Reworking a nanobody against Dikarya superoxide dismutase [Cu-Zn]

The surface that the binder covers on its target, superoxide dismutase [Cu-Zn] from Dikarya, is built mostly of loops, with short helical stretches and a single strand residue at its edges. It is a polar patch of mixed charge: acidic side chains on one side, a basic arginine on the other, and threonines, histidines, glycines and prolines between them. The binder is a nanobody, a single antibody domain that meets its target through three loops, CDR1, CDR2 and CDR3. All structures and binding effects described here are computed, not measured. Residues are numbered sequentially along each chain as shown, not by an antibody scheme.

Target sequence: MVKAVTVLRGDAKVSGTVIFEQASEGAPTTITYDITGNDANAKRGFHIHTFGDNTNGCTSAGPHFNPFGKTHGAPSDEARHVGDLGNIETDAQGNAKGTITDSLVQLIGPNSVIGRTVVVHAGTDDLGKGDNEESLKTGNAGPRPACGVIGISS

Starting design: QVQLVESGGSLVQPGGSLRLSCAASGRTFIIGAMGWFRQAPGKEREFVAAINLWYDSTNYADSAKGRFTLSRDNTKNTVYLQMNSLKPDDTAVYYCAAFNDGDGIRTEEDYDYWGQGTQVTVSS

Folding the sequences together gives this model.
């Protein structure tokens, strides 16, 4: 069992925690999030970005983590970035709390996401289905109001 | 904080070519996207072209496709807009813009930094 955690912070009111748990190498990773301060009844892009480098806020985290050279997609798509976790959905109070189980995100092995950055976007990820070239790169998810580096947890 | 310096705006004849440049400087060297918007007299500012520097991907407005080419100098935080086959309708002030944060590059409101603008005039 490997456990990792990030605390999401930034220049906006969005904040929260994301907890990662993986039983063994190659097992699915359980991702539990508890995020507050978003707009009510919204969908917001939720991605793991390549660099655990927050020296220029969330921008220095770089692009989506994409070790296999794929295009951007939904978590259920064959063609997706490892970091492509879709959208979180906020309630009437602007809170998003839930659990994702994902087989591409790993805490163990050469493509571990430990030391990389979780970003919650200000816009909705179009899941690679948008009508412009950026859809297959970024999902048109917009600004990065909150992010956090993923660290090893007890 | 980022400062943007545009150059290359000029008077040209229809069918002519012009190359605009925009250099970014400041304490922070990391810029997520850089691009160009333009504003013709009496019209709203509109997207022309931008490059997402993390993905090395370019986006063009329909009016620019096939005629304008956006490129960058990887060593200098500079983007170039090569404008070919210029038309009178391309007459405008061209503004360089930069976006430090985020993954959408066509929306004017997402750009945090703007240059002073450079005048391009296409007339016979």
């Amino acid at each position: 069992m490997v456990k990792a955690v990030t605390v999401l912070r930034g220049d906006a009111k969005v904040s929260g925690t994301v907890i990662f748990e993986q039983a063994s190498e190659g097992a699915p990773t359980t991702i539990t999030y508890d995020i507050t301060g978003n707009d009510a009844n919204a969908k917001r892009g939720f991605h793991i970005h390549t660099f655990g480098d927050n020296t220029n806020g969330c921008t220095s985290a770089g692009p989506h983590f994409n070790p296999f050279g794929k295009t951007h997609g939904a978590p259920s798509d064959e063609a997706r970035h490892v970091g492509d976790l879709g959208n979180i959905e906020t309630d009437a109070q602007g809170n998003a709390k839930g659990t994702i189980t994902d087989s591409l995100v790993q805490l163990i092995g050469p493509n571990s996401v430990i030391g990389r950055t979780v970003v919650v976007h200000a816009g909705t990820d179009d899941l690679g289905k948008g009508d412009n070239e950026e859809s297959l790169k970024t999902g048109n998810a917009g600004p990065r109001p909150a992010c956090g580096v993923i660290g090893i947890s007890s | 904080q980022v400062q943007l310096v545009e150059s290359g705006g000029s008077l040209v004849q229809p069918g002519g070519s012009l190359r605009l440049s925009c250099a970014a400087s400041g304490r922070t060297f990391i810029i997520g996207a850089m691009g160009w918007f333009r504003q013709a007299p009496g019209k709203e500012r509109e997207f022309v072209a931008a490059i997402n520097l993390w993905y090395d991907s370019t986006n063009y407005a329909d009016s620019a496709k096939g005629r304008f080419t956006l490129s960058r100098d990887n060593t200098k935080n500079t983007v170039y807009l090569q404008m070919n086959s210029l038309k009178p309708d391309d007459t405008a002030v061209y503004y360089c813009a930069a976006f430090n944060d985020g993954d959408g590059i066509r929306t004017e409101e997402d750009y945090d930094y703007w240059g002073q603008g450079t005048q391009v005039t296409v007339s016979s």

In the modelled starting complex, CDR1 places Ile30 near target residues Asn56, Thr59 and Ser60. CDR2 spans the target from Phe51 to Thr138, using Asn52, Trp54, Tyr55 and Ser57. CDR3 brings two acids, Asp101 and Asp103, to the target's Arg144. This design is the first template, and each change below is made on the template of the moment.

The first trial is Asp103Leu, in CDR3. Asp103 forms a salt bridge with the target's Arg144, hydrogen-bonds to His121, packs against His121 and Thr138, and pairs backbone to backbone with Gly142. Should Asp103Leu be made, recognition of the target is predicted to deteriorate badly, so the template stays. The model no longer settles on a reliable pose, and new contacts cannot be read. Probably the loss of the negative charge facing Arg144 matters, since leucine cannot form a salt bridge.

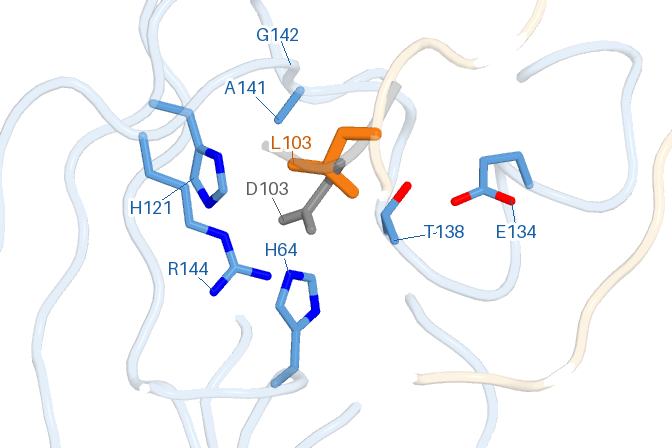
Asp103Leu in close-up, with the old side chain gray, the new one orange and target residues including His121, Gly142 and Arg144 blue. The close-ups each come from a single predicted structure, whose polar contacts are dashed; the text goes by what most predictions agree on, which may be fewer bonds.

The next trial is Tyr55Arg, in CDR2. Tyr55 packs on the target's Pro63, Lys137 and Thr138, and its side chain hydrogen-bonds to the backbone of His64. If we introduce Tyr55Arg, what we expect to see is much looser binding, and the template is kept. No dependable placement emerges for the variant. A likely reason is that arginine brings a positive charge close to Lys137 and gives up the aromatic ring.

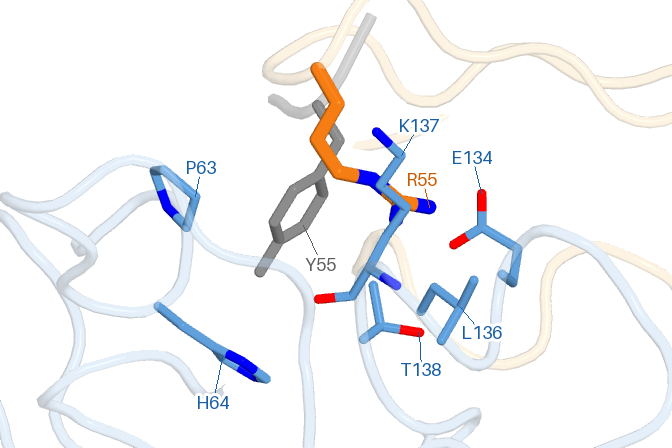
Tyr55Arg, with the variant laid onto the earlier design's pose, beside the target's Pro63, His64, Lys137 and Thr138.

Asn52Leu follows, also in CDR2, where Asn52 hydrogen-bonds to the target's Glu134. Now, when it comes to Asn52Leu, predicted binding to the target gets better, and the change is carried forward into a new template. Leu52 packs on Glu134 in place of the hydrogen bond. Elsewhere, the bond from Tyr55 to the His64 backbone and the packing of Asp110 on Pro143 disappear. The listed contacts therefore do not explain the gain; leucine's lower cost of shedding water may contribute.

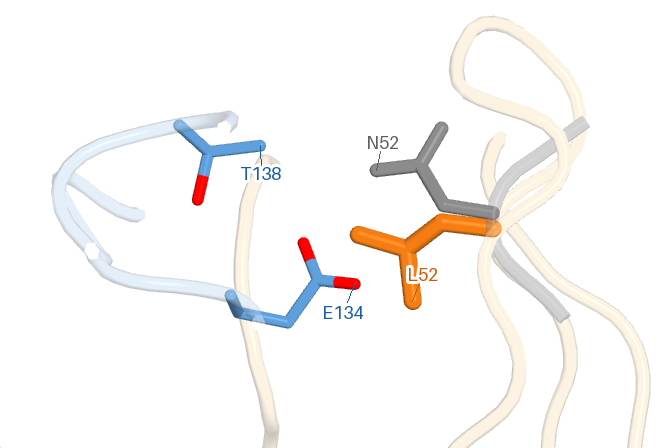
Asn52Leu beside the target's Glu134 and Thr138.

On this template comes Tyr55Asn. Tyr55 still packs on the target's Pro63, Lys137 and Thr138, now without its hydrogen bond to His64. Should Tyr55Asn be made, recognition of the target is expected to deteriorate sharply, and the template stands. The modelled complex is too uncertain to interpret residue by residue. Asparagine is much smaller and has no ring, so it probably cannot replace the tyrosine's packing.

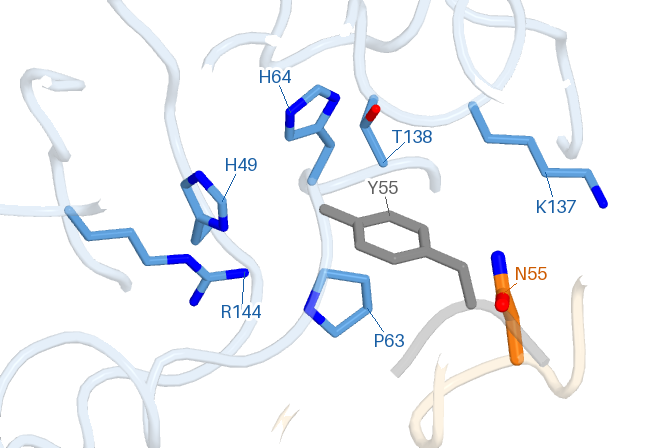
Tyr55Asn, with the variant laid onto the earlier design's pose, beside the target's Pro63, His64, Lys137 and Thr138.

Trp54Met is next. Trp54, in CDR2, packs on the target's Phe51, Ser60, Gly62 and Pro63, and its side chain hydrogen-bonds to the backbone of Thr59. If we introduce Trp54Met, what the model shows is far looser binding, so tryptophan remains. Met54 keeps only Gly62 and Pro63. Asp103 gains a backbone pairing with Ala141, while Asn100 loses its backbone hydrogen bond to Thr59. Methionine seems to give up the tryptophan's broad contact and its hydrogen bond without adequate replacement.

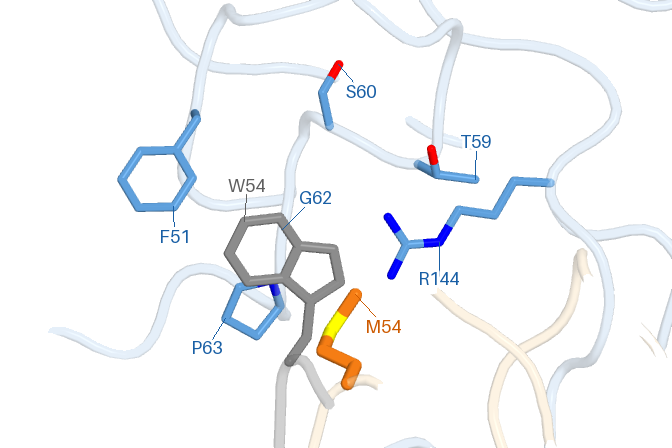
Trp54Met beside target residues including Phe51, Thr59, Gly62 and Pro63.

Asp101Ser moves to CDR3. Asp101 packs on the target's Pro143 and Arg144, and its side chain hydrogen-bonds to Thr59 and to the backbone of Arg144. Now, when it comes to Asp101Ser, binding to the target is predicted to get much worse, and the change is dropped. Ser101 still packs on Arg144 and hydrogen-bonds to it through its own backbone, but the contacts with Thr59 and Pro143 are gone, as is Ser57's hydrogen bond to Glu134. Serine is shorter and uncharged, which probably suits a site beside an arginine less well.

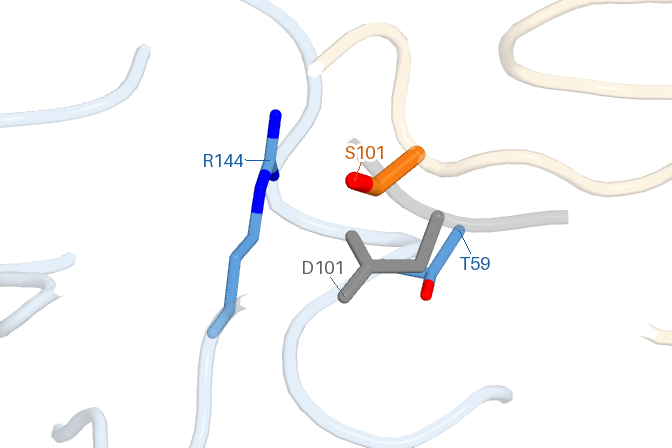
Asp101Ser, with the old binder laid onto the new pose, beside the target's Thr59 and Arg144.

The same position is then tried as Asp101Arg, against the same contacts with Thr59, Pro143 and Arg144. Should Asp101Arg be made, recognition of the target is predicted to deteriorate greatly; aspartate stays. The prediction offers no pose firm enough to describe. The charge reversal is the plausible culprit, because it sets one arginine near another.

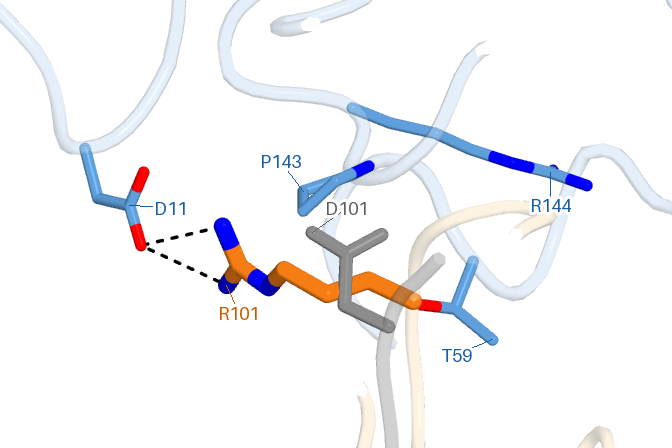
Asp101Arg beside target residues including Thr59, Pro143 and Arg144.

Asp103Lys returns to the other CDR3 acid. In this template Asp103 packs on the target's His121 and Thr138, pairs through its backbone with Gly142 and forms the salt bridge with Arg144. If we introduce Asp103Lys, what we can expect is much looser binding, and the template is unchanged. Again there is no trustworthy arrangement to inspect. Lysine would probably repel Arg144 where aspartate attracts it.

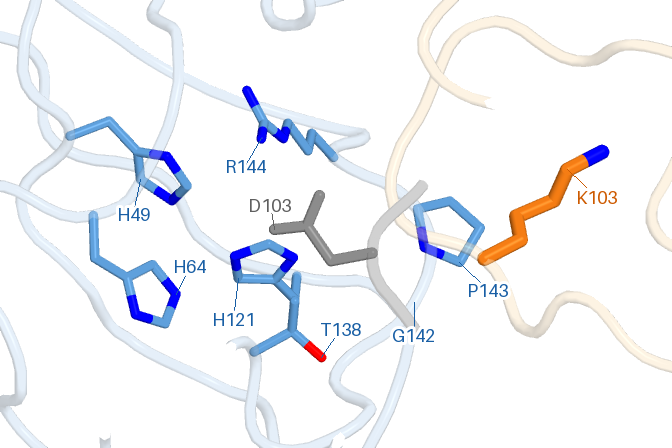
Asp103Lys, with the variant laid onto the earlier design's pose, beside target residues including His121, Gly142 and Arg144.

Asn100Phe tests a CDR3 residue whose listed contact is a hydrogen bond from its backbone to the target's Thr59. Now, when it comes to Asn100Phe, predicted binding stays about where it was, and the change is not carried forward. Phe100 makes only marginal contact with Thr59. Ile31 gains packing on Arg144 and Asp101 a backbone pairing with it, while Trp54 loses Thr59 and Ser60, and Tyr55 loses Pro63. These gains and losses may roughly cancel.

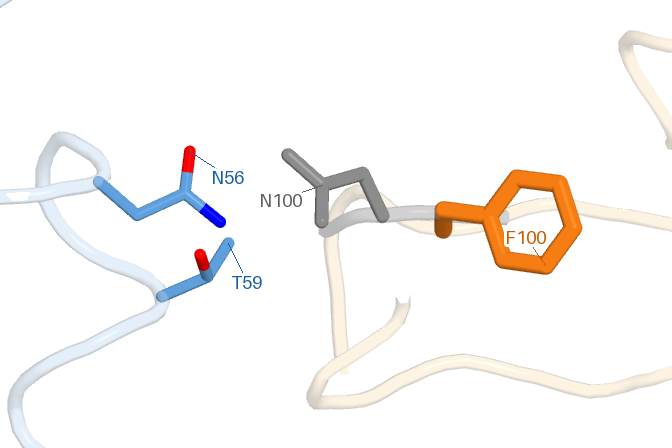
Asn100Phe beside the target's Asn56 and Thr59.

Ile30Tyr turns to CDR1. Ile30 hydrogen-bonds through its backbone to the target's Asn56 and packs on Thr59 and Ser60. Should Ile30Tyr be made, recognition of the target is expected to deteriorate strongly, so isoleucine stays. Tyr30 packs on Asn56 alone. The larger, more polar side chain probably does not settle into the space that isoleucine occupies.

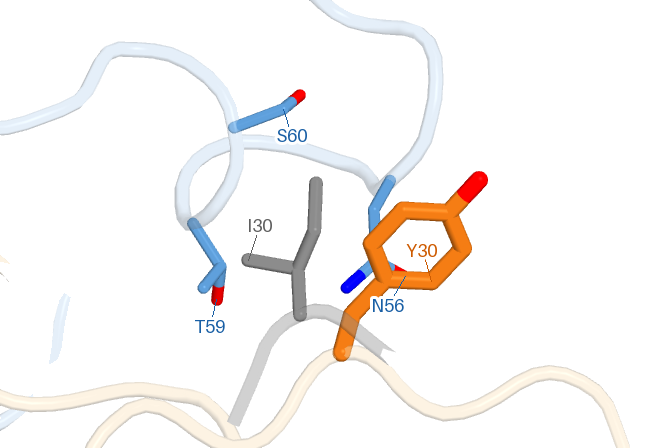
Ile30Tyr beside the target's Asn56, Thr59 and Ser60.

Tyr55Gln is the next change at the CDR2 tyrosine, which packs on the target's Pro63, Lys137 and Thr138. If we introduce Tyr55Gln, what we will see, according to the model, is far looser binding, and tyrosine is retained. Gln55 touches only Pro63. Phe29 gains a backbone hydrogen bond to Asn56, Trp54 gains packing on Thr59, and Lys65 gains a salt bridge with Glu133, but Leu52 loses Glu134, and Trp54 loses Phe51 and its bond to the Thr59 backbone. Glutamine has length but no aromatic face, which may be what this spot misses.

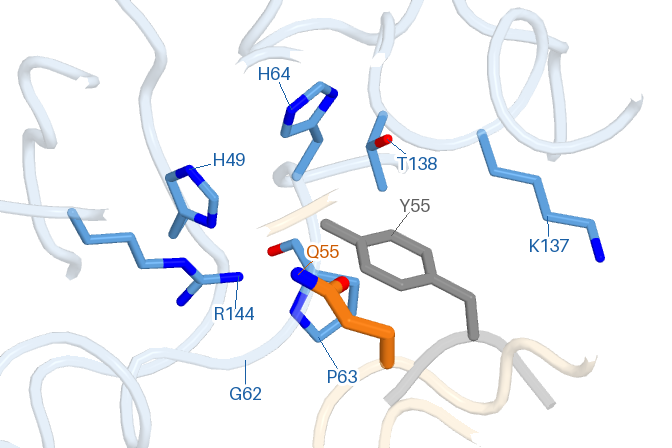
Tyr55Gln beside target residues including Pro63, His64, Lys137 and Thr138.

Ile30Thr goes back to CDR1, where Ile30 has the same contacts with Asn56, Thr59 and Ser60. Now, when it comes to Ile30Thr, binding to the target is predicted to get much worse, and the template holds. No convincing pose results. Threonine is smaller and more polar than isoleucine, so it probably offers too little greasy surface here.

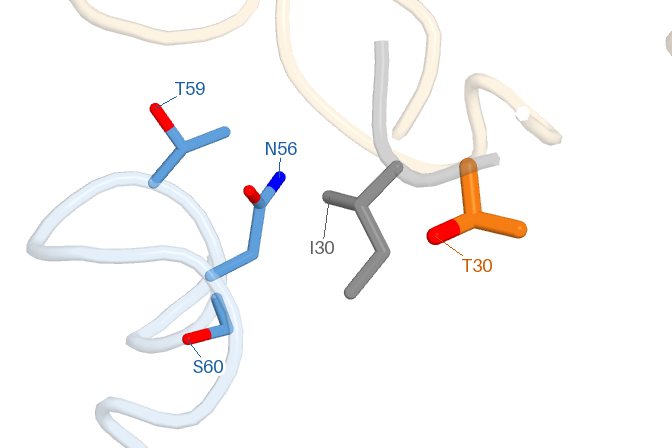
Ile30Thr beside the target's Asn56, Thr59 and Ser60.

Trp54Thr revisits CDR2. As before, Trp54 packs on the target's Phe51, Ser60, Gly62 and Pro63 and hydrogen-bonds to the Thr59 backbone. Should Trp54Thr be made, recognition of the target is predicted to improve, and the change enters the template. Thr54 itself packs only on Gly62, and Leu52 loses its packing on Glu134. In exchange, Tyr55 packs on His64 and hydrogen-bonds to it, and Lys65 forms a salt bridge with Glu133. One reading is that a small side chain at 54 gives Tyr55 room to engage His64.

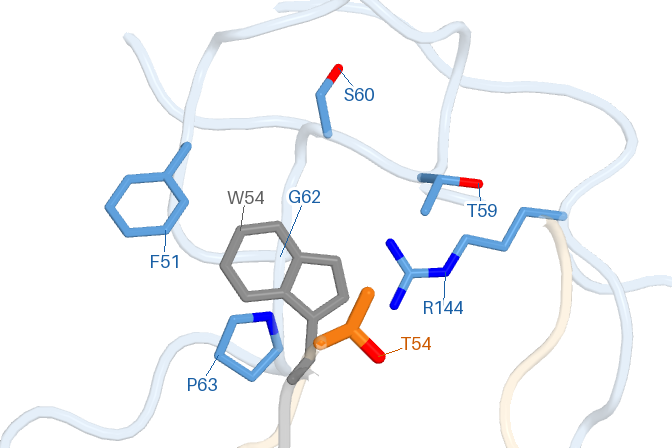
Trp54Thr beside target residues including Phe51, Thr59, Gly62 and Pro63.

On the new template, Leu52Phe enlarges a side chain that now only grazes the target's Glu134 and Thr138. If we introduce Leu52Phe, what we should see is much looser binding, by the model's account, and leucine stays. Phe52 packs on Glu134, yet Tyr55 loses both contacts with His64, and Asn100 loses its backbone hydrogen bond to Thr59. The bulkier ring probably disturbs its surroundings more than its own contact repays.

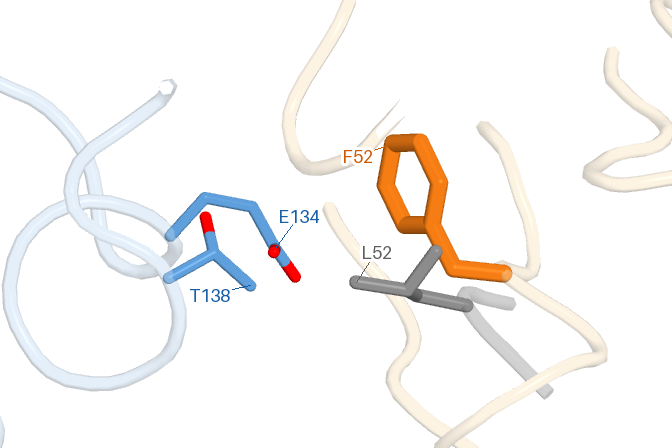
Leu52Phe beside the target's Glu134 and Thr138.

Asp101Glu keeps the charge and lengthens the side chain. Asp101 now packs on the target's Pro143 and Arg144, with its side chain hydrogen-bonded to the Arg144 backbone. Now, when it comes to Asp101Glu, predicted binding to the target gets much worse, so the template remains. The pose is too unsure to yield contacts. Since the charge is unchanged, the extra length is the likelier problem.

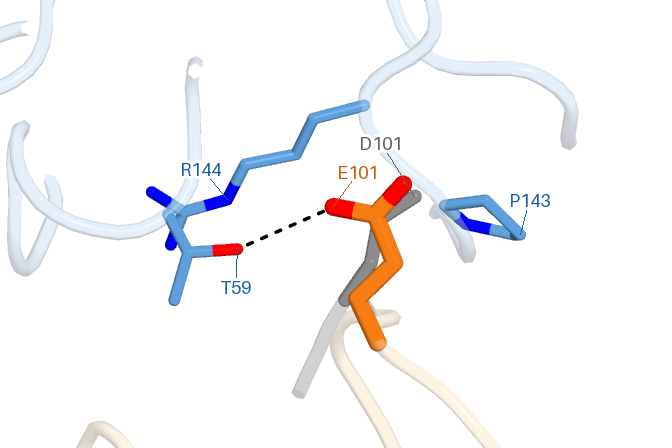
Asp101Glu beside the target's Thr59, Pro143 and Arg144.

Thr54Ile tests the recently changed CDR2 position, where Thr54 packs on the target's Gly62. Should Thr54Ile be made, recognition of the target is predicted to deteriorate severely, and threonine stays. Ile54 touches more of the target, packing on Thr59, Gly62 and Pro63, but Tyr55 loses His64 altogether and Asp103 loses its backbone pairing with Ala141. Added bulk at 54 seems to cost more at its neighbours than it earns.

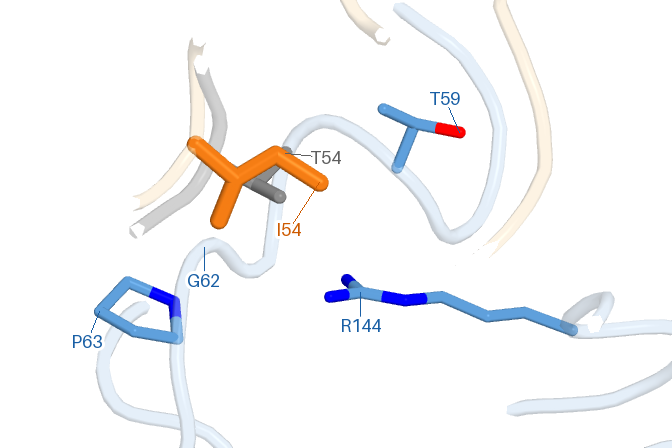
Thr54Ile beside the target's Thr59, Gly62, Pro63 and Arg144.

Tyr55Asn is then repeated on the current template, where Tyr55 packs on the target's Pro63, His64 and Thr138 and hydrogen-bonds to His64. If we introduce Tyr55Asn here, what we will likely see is far looser binding, and tyrosine is kept. Once more the model cannot place the variant with confidence. The small side chain again lacks the ring, and probably the reach, to do the tyrosine's work.

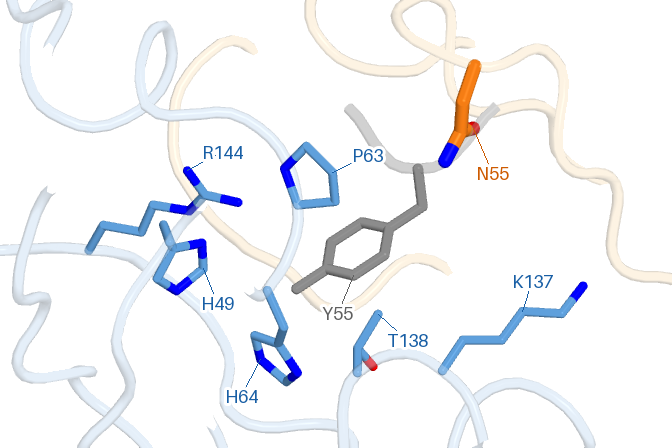
Tyr55Asn on the later template, with the variant laid onto the earlier design's pose, beside the target's Pro63, His64, Lys137 and Thr138.

Ser57Trp concerns a small CDR2 residue that packs on the target's Lys137. Now, when it comes to Ser57Trp, binding to the target is expected to get much worse, and serine remains. The variant has no well-defined pose. Tryptophan is probably too large for a place that serine fills.

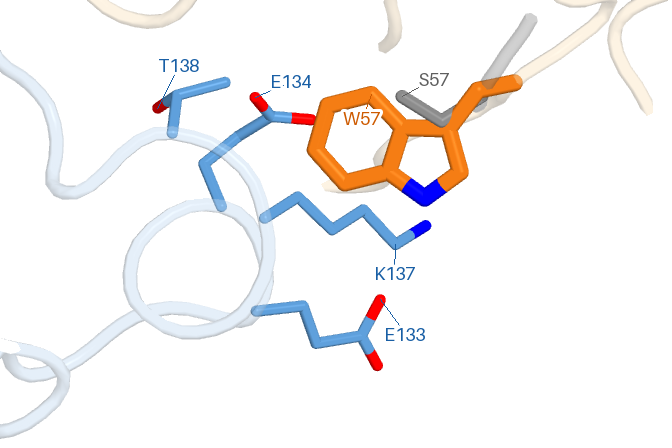
Ser57Trp, with the variant laid onto the earlier design's pose, beside the target's Glu133, Glu134, Lys137 and Thr138.

The best design is therefore the template holding Asn52Leu and Trp54Thr. It is predicted to bind far better than the starting design, though confidence in its modelled interface is only moderate.

Final design: QVQLVESGGSLVQPGGSLRLSCAASGRTFIIGAMGWFRQAPGKEREFVAAILLTYDSTNYADSAKGRFTLSRDNTKNTVYLQMNSLKPDDTAVYYCAAFNDGDGIRTEEDYDYWGQGTQVTVSS

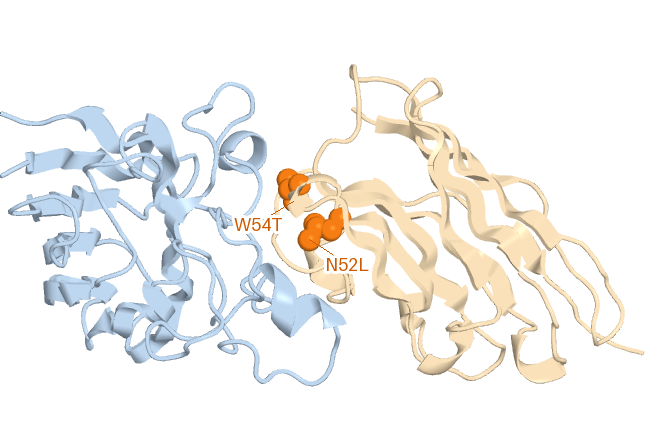
The whole final complex, with the target pale blue, the binder pale orange and the side chains that differ from the start shown as orange spheres.

What this target wants, as far as the predictions go, is a binder that answers its charges and keeps its shape around one well-placed tyrosine. Facing the target's Arg144, they favor aspartate at both 101 and 103. At 103, neither a neutral nor a positive replacement is tolerated; at 101, even glutamate fails, so length appears to matter as well as charge. At 55 they favor tyrosine, beside Pro63, His64 and Thr138, over arginine, glutamine and asparagine.

Around that tyrosine, restraint pays. Position 54 does best with small, polar threonine, while methionine and isoleucine both do badly, so a count of local contacts is a poor guide there. Position 52 favors leucine over asparagine, and phenylalanine is too much, though the reason for leucine's advantage remains unclear. Position 57 is best left as serine, on the evidence of one very large replacement. In CDR1, isoleucine at 30 is preferred to tyrosine and threonine, but both were tried before threonine arrived at 54, and in the final model it is Ile31 that packs on Asn56 and Thr59. Position 100 looks more forgiving, perhaps because its listed contact comes from the backbone.

The things to avoid are positive charge near Arg144, loss of the aromatic ring at 55, and extra bulk at 52, 54 or 57. Lys65's salt bridge with Glu133 is worth keeping, but it also appears in the failed Tyr55Gln variant, so it cannot carry the interface alone.